# Shaping an antibody against a bacterial monooxygenase

The target is a bacterial antibiotic biosynthesis monooxygenase: MKYIFEITIKDGCSEEDYIQAWKNGSTIIQKQEGAQGTKLYKKNGEEGKFIAIASWESKESRDKAMENLKSIDAGVQKILSKHREYGDIEALGNFEEVAKVEPK

The starting antibody Fv has these heavy and light chains: VH: EVQLLESGGGVVQPGGSLRLSCAASGFTLYRHAMNWVRQAPGRGLEWVSAIRGRSRRTYYADSVKGRFTISRDNSKNTLYLQMNSLRAEDTAVYYCAKLRTLRRKKSGGRHFDYWGQGTLVTVSS VL: DIVMTQSPLSLPVTPGEPASISCRSSQSGLDLFFLFTIDWYLQKPGQSPQLLIYLFSDRASGVPDRFSGSGSGTDFTLKISRVEAEDVGVYYCMQRGSRYRTFGQGTRLEIK

Predicted structure:
Amino acid sequence: MKYIFEITIKDGCSEEDYIQAWKNGSTIIQKQEGAQGTKLYKKNGEEGKFIAIASWESKESRDKAMENLKSIDAGVQKILSKHREYGDIEALGNFEEVAKVEPK
Amino acid sequence: EVQLLESGGGVVQPGGSLRLSCAASGFTLYRHAMNWVRQAPGRGLEWVSAIRGRSRRTYYADSVKGRFTISRDNSKNTLYLQMNSLRAEDTAVYYCAKLRTLRRKKSGGRHFDYWGQGTLVTVSS
Amino acid sequence: DIVMTQSPLSLPVTPGEPASISCRSSQSGLDLFFLFTIDWYLQKPGQSPQLLIYLFSDRASGVPDRFSGSGSGTDFTLKISRVEAEDVGVYYCMQRGSRYRTFGQGTRLEIK
């Protein structure tokens, strides 16, 4: 299962600051059960645009992980939220794999 | 210098309409999320609506959804709030606000907000 | 809909004494995009609101270090270690999600 969101870097913010804040928060999230890695992609031909693609064992495992993160202290919540200070976030949602073609 | 100047308030009958304007100077309005926040006389702050910068997505408080429309004119650097089907409970000072922004002078930023002085809307029979 | 509930609504304080304002959300800190954040605003008499604390605990530019924010989950606190006369006004917490913002009712701080 993939969780996907789009990022637009805010005016006056650096891409490097966004990337670091995203990495710091993602490192915490990737410790949750069912997390299967995450990647951040910069959109070619469009400044300040990224897409993040997080892999999860299932929608249920991600939902449980997010619920476990609700009760964390403000220091950890701040790290998880910091990337939103540098970018506007829009979720595209949860995606299930329905077909696959392997390279030969 | 960043400035926000609201206008278009006044007295209107229940069921009537008004259009508020917020002229922005010192920054490019369409690159930032902009908000309307209202405050009824002697009451607290209530967030009303936001428009995102480049994505142009709009969001509304449930109390105004379907009646109010946020928009902007990038050529005039002006934010708008179209208010229809006005009710007595819409009586308030309406603020235009740029909530939390980084200072251009510092890498990594400091966070400031900017608010206008407000414009009064009175819905009275 | 998230409701932010502040307590107390009125807070008379003797200058030099500490003050504490609580803010509770009707839901925990997650939204569609991970977590919402808590900002605090001060509206001084006759003025527009101004940002005091953002991202739970970070002070806005020019805000004295006697102001501090804390909390987690649904419960958040603004503390003033020593109240000064210039601190008079109405304090609001605000939940800031990716889409929506919600203010508490406000806490009016007054000098005894």
């Amino acid at each position: 299962m993939k969780y996907i969101f789009e990022i637009t870097i805010k005016d006056g913010c650096s891409e490097e600051d966004y990337i670091q804040a995203w990495k710091n928060g993602s490192t915490i999230i990737q410790k949750q059960e069912g997390a299967q890695g995450t990647k951040l992609y910069k959109k070619n031909g469009e400044e300040g645009k990224f897409i993040a693609i997080a892999s999860w064992e299932s929608k249920e495992s991600r939902d449980k992980a997010m619920e476990n993160l609700k009760s964390i202290d403000a220091g950890v919540q701040k790290i998880l939220s910091k990337h939103r200070e540098y970018g506007d976030i829009e979720a595209l949602g949860n995606f299930e794999e329905v077909a696959k073609v392997e390279p030969k | 210098e960043v400035q926000l100047l609201e206008s278009g308030g006044g007295v209107v009958q229940p069921g009537g309409s008004l259009r508020l304007s917020c002229a922005a100077s010192g920054f490019t309005l369409y690159r930032h999320a902009m908000n309307w926040v209202r405050q009824a006389p002697g009451r607290g702050l209530e967030w009303v609506s936001a428009i995102r910068g480049r994505s142009r997505r709009t969001y509304y408080a449930d109390s105004v959804k379907g009646r109010f429309t946020i928009s902007r004119d990038n050529s005039k650097n002006t934010l708008y709030l179209q208010m229809n089907s006005l009710r007595a409970e819409d009586t308030a000072v309406y603020y235009c606000a740029k909530l939390r922004t980084l200072r251009r002078k510092k890498s990594g930023g400091r966070h400031f907000d900017y608010w206008g002085q407000g414009t009064l809307v009175t819905v009275s029979s | 809909d998230i409701v932010m509930t502040q307590s107390p609504l009125s807070l008379p304080v003797t200058p030099g004494e500490p003050a504490s304002i609580s803010c509770r959300s009707s839901q925990s800190g997650l939204d569609l995009f991970f977590l919402f954040t808590i900002d605090w605003y001060l509206q001084k008499p006759g003025q527009s609101p101004q940002l005091l604390i953002y991202l739970f605990s970070d002070r806005a530019s020019g805000v004295p270090d006697r102001f501090s924010g804390s909390g987690s989950g649904t419960d958040f606190t603004l503390k003033i270690s020593r109240v000064e006369a210039e601190d008079v006004g109405v304090y609001y917490c605000m939940q800031r999600g990716s889409r929506y913002r919600t203010f508490g009712q406000g806490t009016r701080l007054e000098i005894k």

Numbering runs sequentially along each chain. Every structure and binding outcome here is computed, and none has been tested experimentally.

The site combines a helical face around target K70, K78 and E85 with a strand running through target I89 and E90. The light chain starts out making most of the nonpolar contacts, while heavy-chain arginines pair with target D11, E85 and E90. Each mutant is built from the current lead and compared with it.

## CDR3 loops and the helical face

What happens with R to F at heavy position 104 and R to S at light position 99?

Prediction: The pair diminishes binding, and the starting design stays. Heavy R104 has no stable contact, whereas light R99 forms a salt bridge with target E90. Serine cannot supply that charge, but the mutant's pose is too uncertain to support a firm explanation.

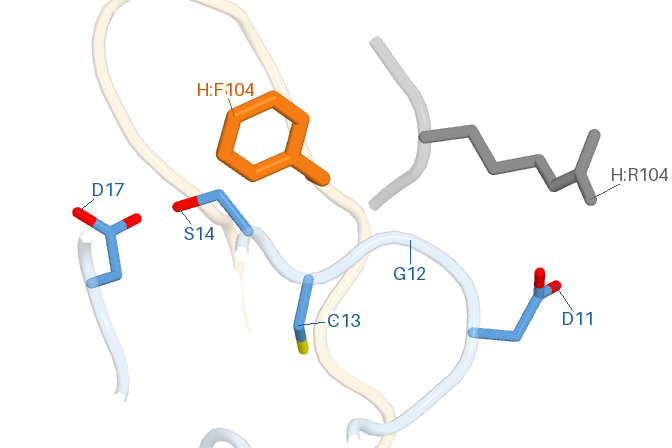
Heavy R104F laid onto the earlier pose near target D11, S14 and D17, with old side chains gray, new ones orange and target residues blue. Dashes in these pictures mark polar contacts in a single prediction; the description keeps to bonds found in a majority of the models.

How about L to W at position 32 and F to P at position 36, both in light CDR1?

Prediction: Binding gets a large boost, making this the current lead. Light L32 only grazes target Y3, but tryptophan settles against target I29, W56, R62, A65, M66 and L69. Position 36 stays peripheral, while light F33 gains target F5, I29 and a backbone hydrogen bond to H83. The broad indole ring probably suits this largely nonpolar pocket, though the replacements are not tested separately.

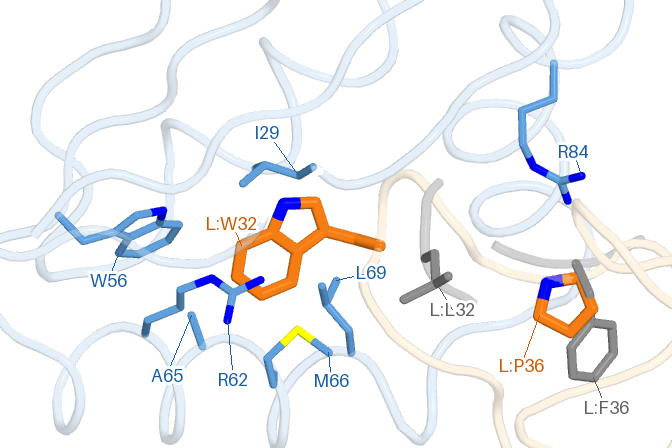
Light L32W and F36P, with the old binder laid onto the new pose, near target I29, W56, M66 and R84.

## The strand and neighboring helices

What follows from R to S at heavy position 54 and S to Q at light position 98?

Prediction: Together they boost binding, and both carry forward. Heavy 54 trades packing on target T8 for hydrogen bonds with D11. Light 98, formerly at the margin, now lies against target D88 and I89 and hydrogen-bonds to the I89 backbone. Glutamine's extra reach plausibly helps, as may the compact serine.

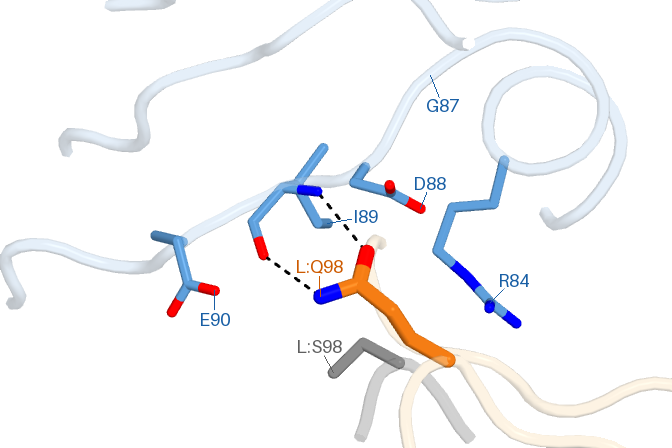
Light S98Q beside target D88, I89 and E90.

What if the light chain takes F to D at position 33, L to Q at 35 and L to E at 55?

Prediction: This mutant diminishes binding and is set aside. Light D33 hydrogen-bonds to target Y3 but gives up phenylalanine's packing, including on F5 and I29. Light Q35 loses target L80, and light E55 gains a salt bridge with target K82 while sitting close to the like-charged E85. The new polar contacts apparently fail to repay the lost hydrophobic ones.

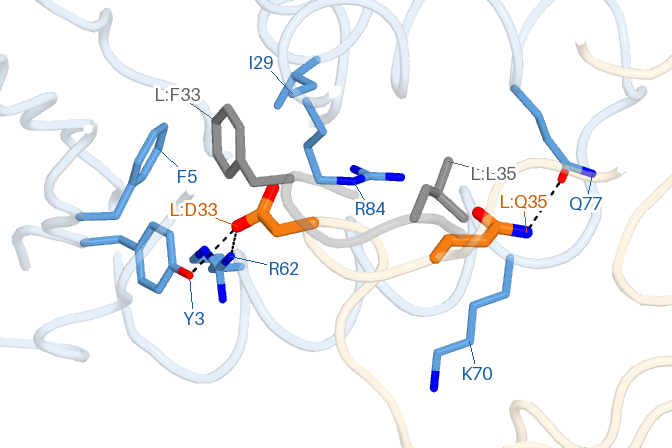
Light F33D and L35Q among target Y3, F5, I29 and Q77.

Does anything change with R to N at heavy position 110 and L to F at light position 30?

Prediction: Binding is essentially unchanged, so the current lead stays. Neither residue at heavy 110 holds a lasting contact. Light 30 goes from brushing target M66 to resting on K70, while light F33 loses target Y3.

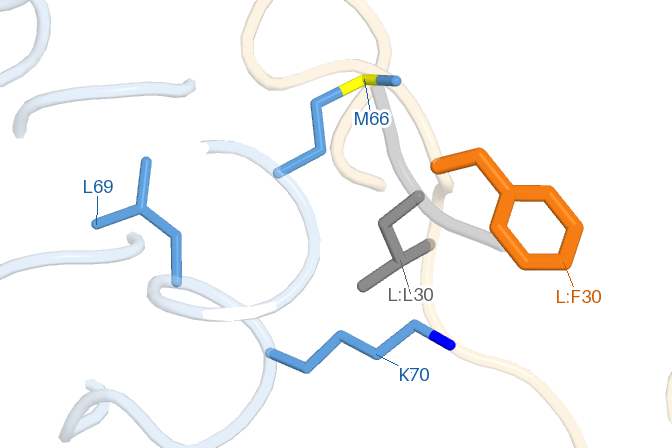
Light L30F near target M66, L69 and K70.

## Around target E85 and E90

What do L to Y at light position 55 and R to N at light position 99 do?

Prediction: They sharply diminish binding and are dropped. Tyrosine keeps leucine's contacts with target K78 and E85, adding K82 and a hydrogen bond to E85. However, both light 99 and heavy R57 lose their salt bridges to target E90. Leaving that acid without these partners may outweigh tyrosine's gains.

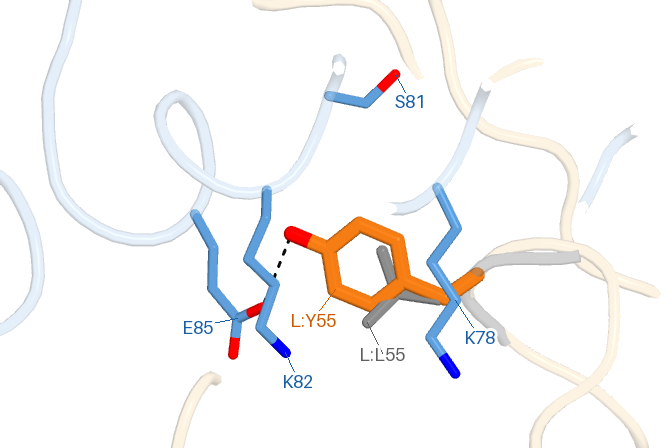
Light L55Y beside target K78, K82 and E85.

How does R to L at heavy position 57 fare alongside D to T at light 31 and R to D at light 96?

Prediction: Binding is greatly diminished, and the current lead holds. Leucine cannot keep heavy R57's salt bridge to target E90. Light T31 loses aspartate's hydrogen bond to target Y3 and salt bridge to R62. New bridges, from light D96 to target R84 and heavy R52 to target E90, do not appear to compensate.

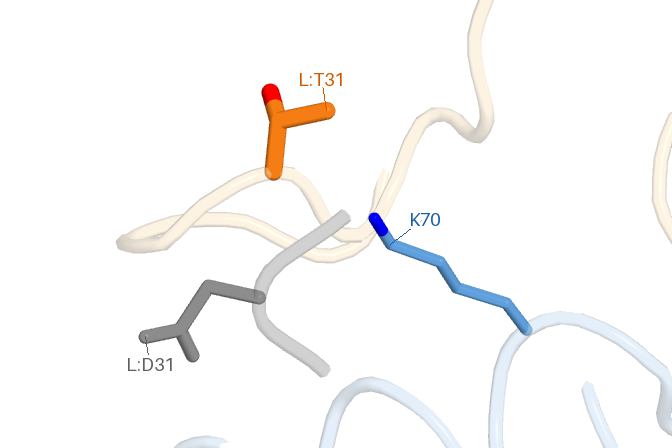
Light D31T near target K70, with the old binder laid onto the new pose.

And R to E at heavy position 57 with R to G at light position 96?

Prediction: The combination diminishes binding and is not kept. Heavy 57 loses its bridge to target E90, which glutamate would tend to repel. Light 96 gives up only a faint contact with target R84, but heavy S54's hydrogen bonds to target D11 also disappear.

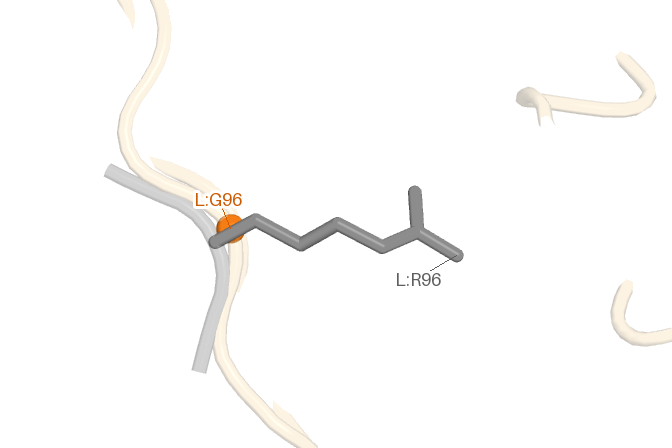
Light R96G, with no target residue close enough to draw.

## Light CDR1 and its surroundings

What comes of S to K at heavy position 107, with L to F at light 30 and F to A at light 33?

Prediction: The three boost binding and become the current lead. Heavy 107 has no stable contact either way. Light F30 spreads across target M66, L69, K70 and I72, where leucine only skimmed M66. Light A33 sheds much of phenylalanine's packing but keeps target F5 and a backbone hydrogen bond to H83, which light W32 now also touches. Since F30 brought no gain in its earlier pairing, the smaller alanine may let the loop seat differently.

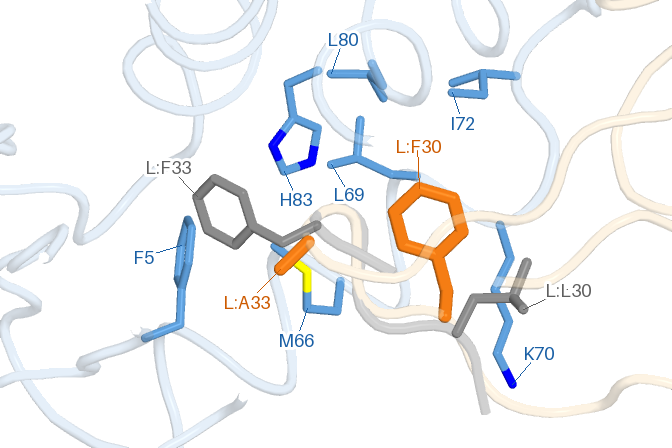
Light F33A and L30F among target F5, M66, L69, I72 and H83.

What about L to F at heavy position 102 and L to P at light position 35?

Prediction: Binding is heavily diminished, so neither stays. Heavy L102 nestles against target K82, E85 and Y86, whereas phenylalanine only grazes C13 and Y86. Light P35 keeps target L80 but loses packing on Q77 and S81. Leucine's shape seems to fit better at one or both positions.

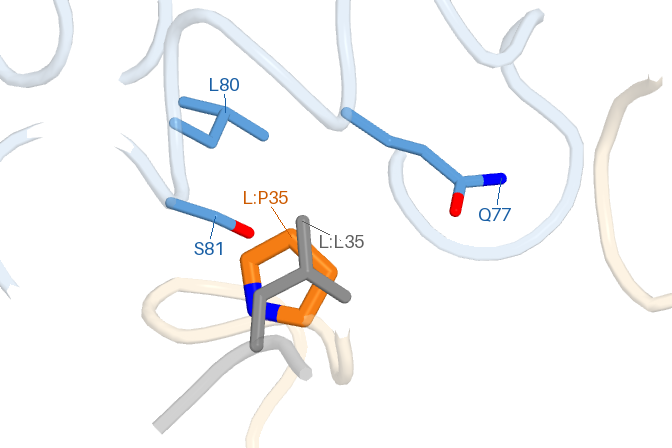
Light L35P beside target Q77, L80 and S81.

How does the light chain respond to D to I at position 31 and F to Y at position 34?

Prediction: These replacements diminish binding and are discarded. Light Y34 keeps target I89 and A91 and adds a hydrogen bond to the A91 backbone, but stops packing on E90. Isoleucine at light 31 forfeits the polar links to target Y3 and R62, as threonine did, a plausible cost.

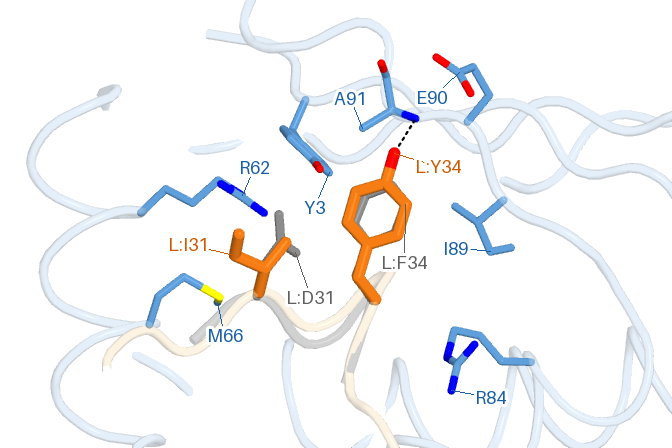
Light F34Y and D31I near target Y3, R62, I89 and A91.

## CDR2 loops and light CDR3

What results from R to L at heavy position 52 and Q to G at light position 98?

Prediction: Binding is strongly diminished, and the current lead remains. Leucine removes a like-charge encounter with target K10 but makes little contact itself. Glycine loses glutamine's packing on target D88 and I89 and its hydrogen bond, probably loosening the hold on the strand.

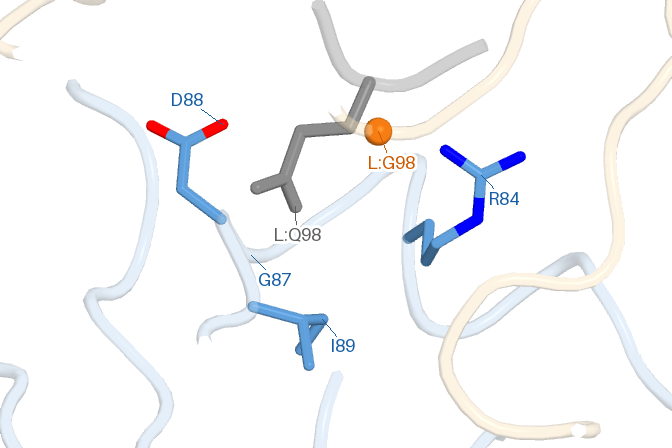
Light Q98G near target R84, D88 and I89.

What if light F to L at position 56 joins light S to E at 57 and light Q to N at 98?

Prediction: This mutant diminishes binding by a wide margin and is rejected. Light L56 keeps target Q77 and K78 but loses A74, while light 57 turns a faint contact with target K78 into a salt bridge. Asparagine at light 98 seems too short to keep glutamine's hydrogen bond to the target I89 backbone.

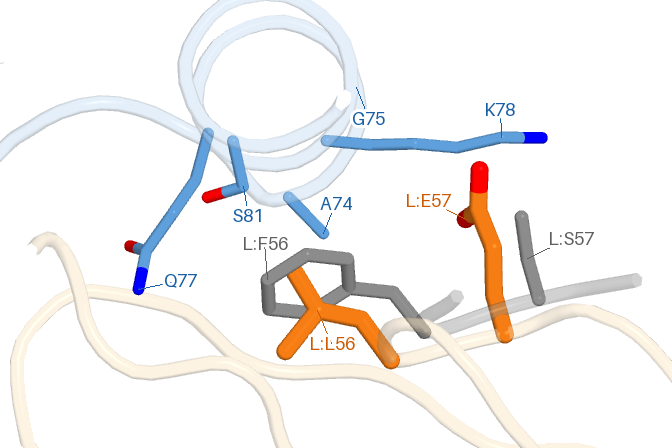
Light F56L and S57E beside target A74, Q77 and K78.

How do F to M at light position 56 and G to D at light position 97 fare?

Prediction: They diminish binding substantially and are not carried forward. Methionine retains target A74, Q77 and K78, and light 97 still only brushes target R84. These local contacts do not explain the drop, although light CDR1 loses contacts with target K70, I72 and H83.

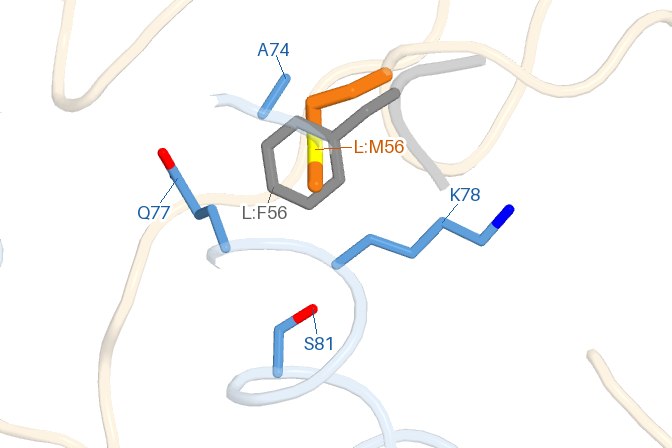
Light F56M beside target A74, Q77, K78 and S81.

## What this target wants

The best design carries heavy S54 and K107 with light F30, W32, A33, P36 and Q98. It has a confidently modelled interface and is predicted to bind far better than the start.

Its sequence is: VH: EVQLLESGGGVVQPGGSLRLSCAASGFTLYRHAMNWVRQAPGRGLEWVSAIRGSSRRTYYADSVKGRFTISRDNSKNTLYLQMNSLRAEDTAVYYCAKLRTLRRKKKGGRHFDYWGQGTLVTVSS VL: DIVMTQSPLSLPVTPGEPASISCRSSQSGFDWAFLPTIDWYLQKPGQSPQLLIYLFSDRASGVPDRFSGSGSGTDFTLKISRVEAEDVGVYYCMQRGQRYRTFGQGTRLEIK

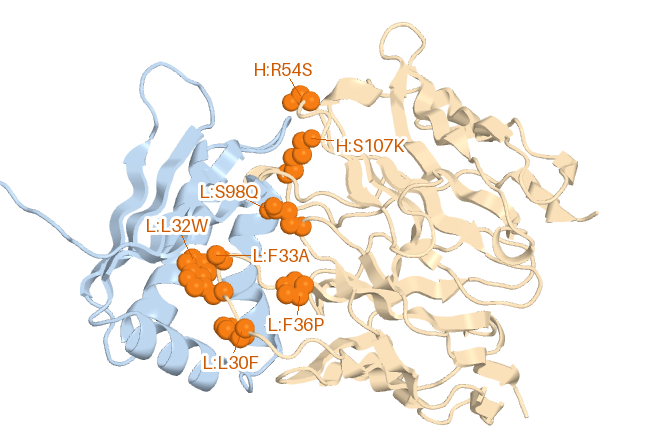
The final complex, with the target pale blue, the binder pale orange and side chains that differ from the start as orange spheres.

Because replacements come in groups, preferences at single positions are inferences. The predictions favor a hydrophobic light CDR1: aromatics at 30 and 32 against the target surface around M66, alanine at 33 alongside them, F34 on the strand and L35 on target L80. Light D31 adds a polar anchor at target Y3 and R62.

Around that core, they favor light Q98 reaching the target I89 backbone, heavy S54 at target D11, heavy L102 against target Y86 and light F56 over target Q77 and K78. Keep arginine at heavy 57 and light 99, both seen pairing with target E90, although the final model shows only the heavy-chain bridge.

The predictions argue against shortening light 98, removing the acid at light 31, or exchanging nonpolar packing at light 33, 35 and 55 for polar groups. An extra salt bridge or hydrogen bond is a poor guide by itself, since several mutants gain one and are still predicted to bind less well.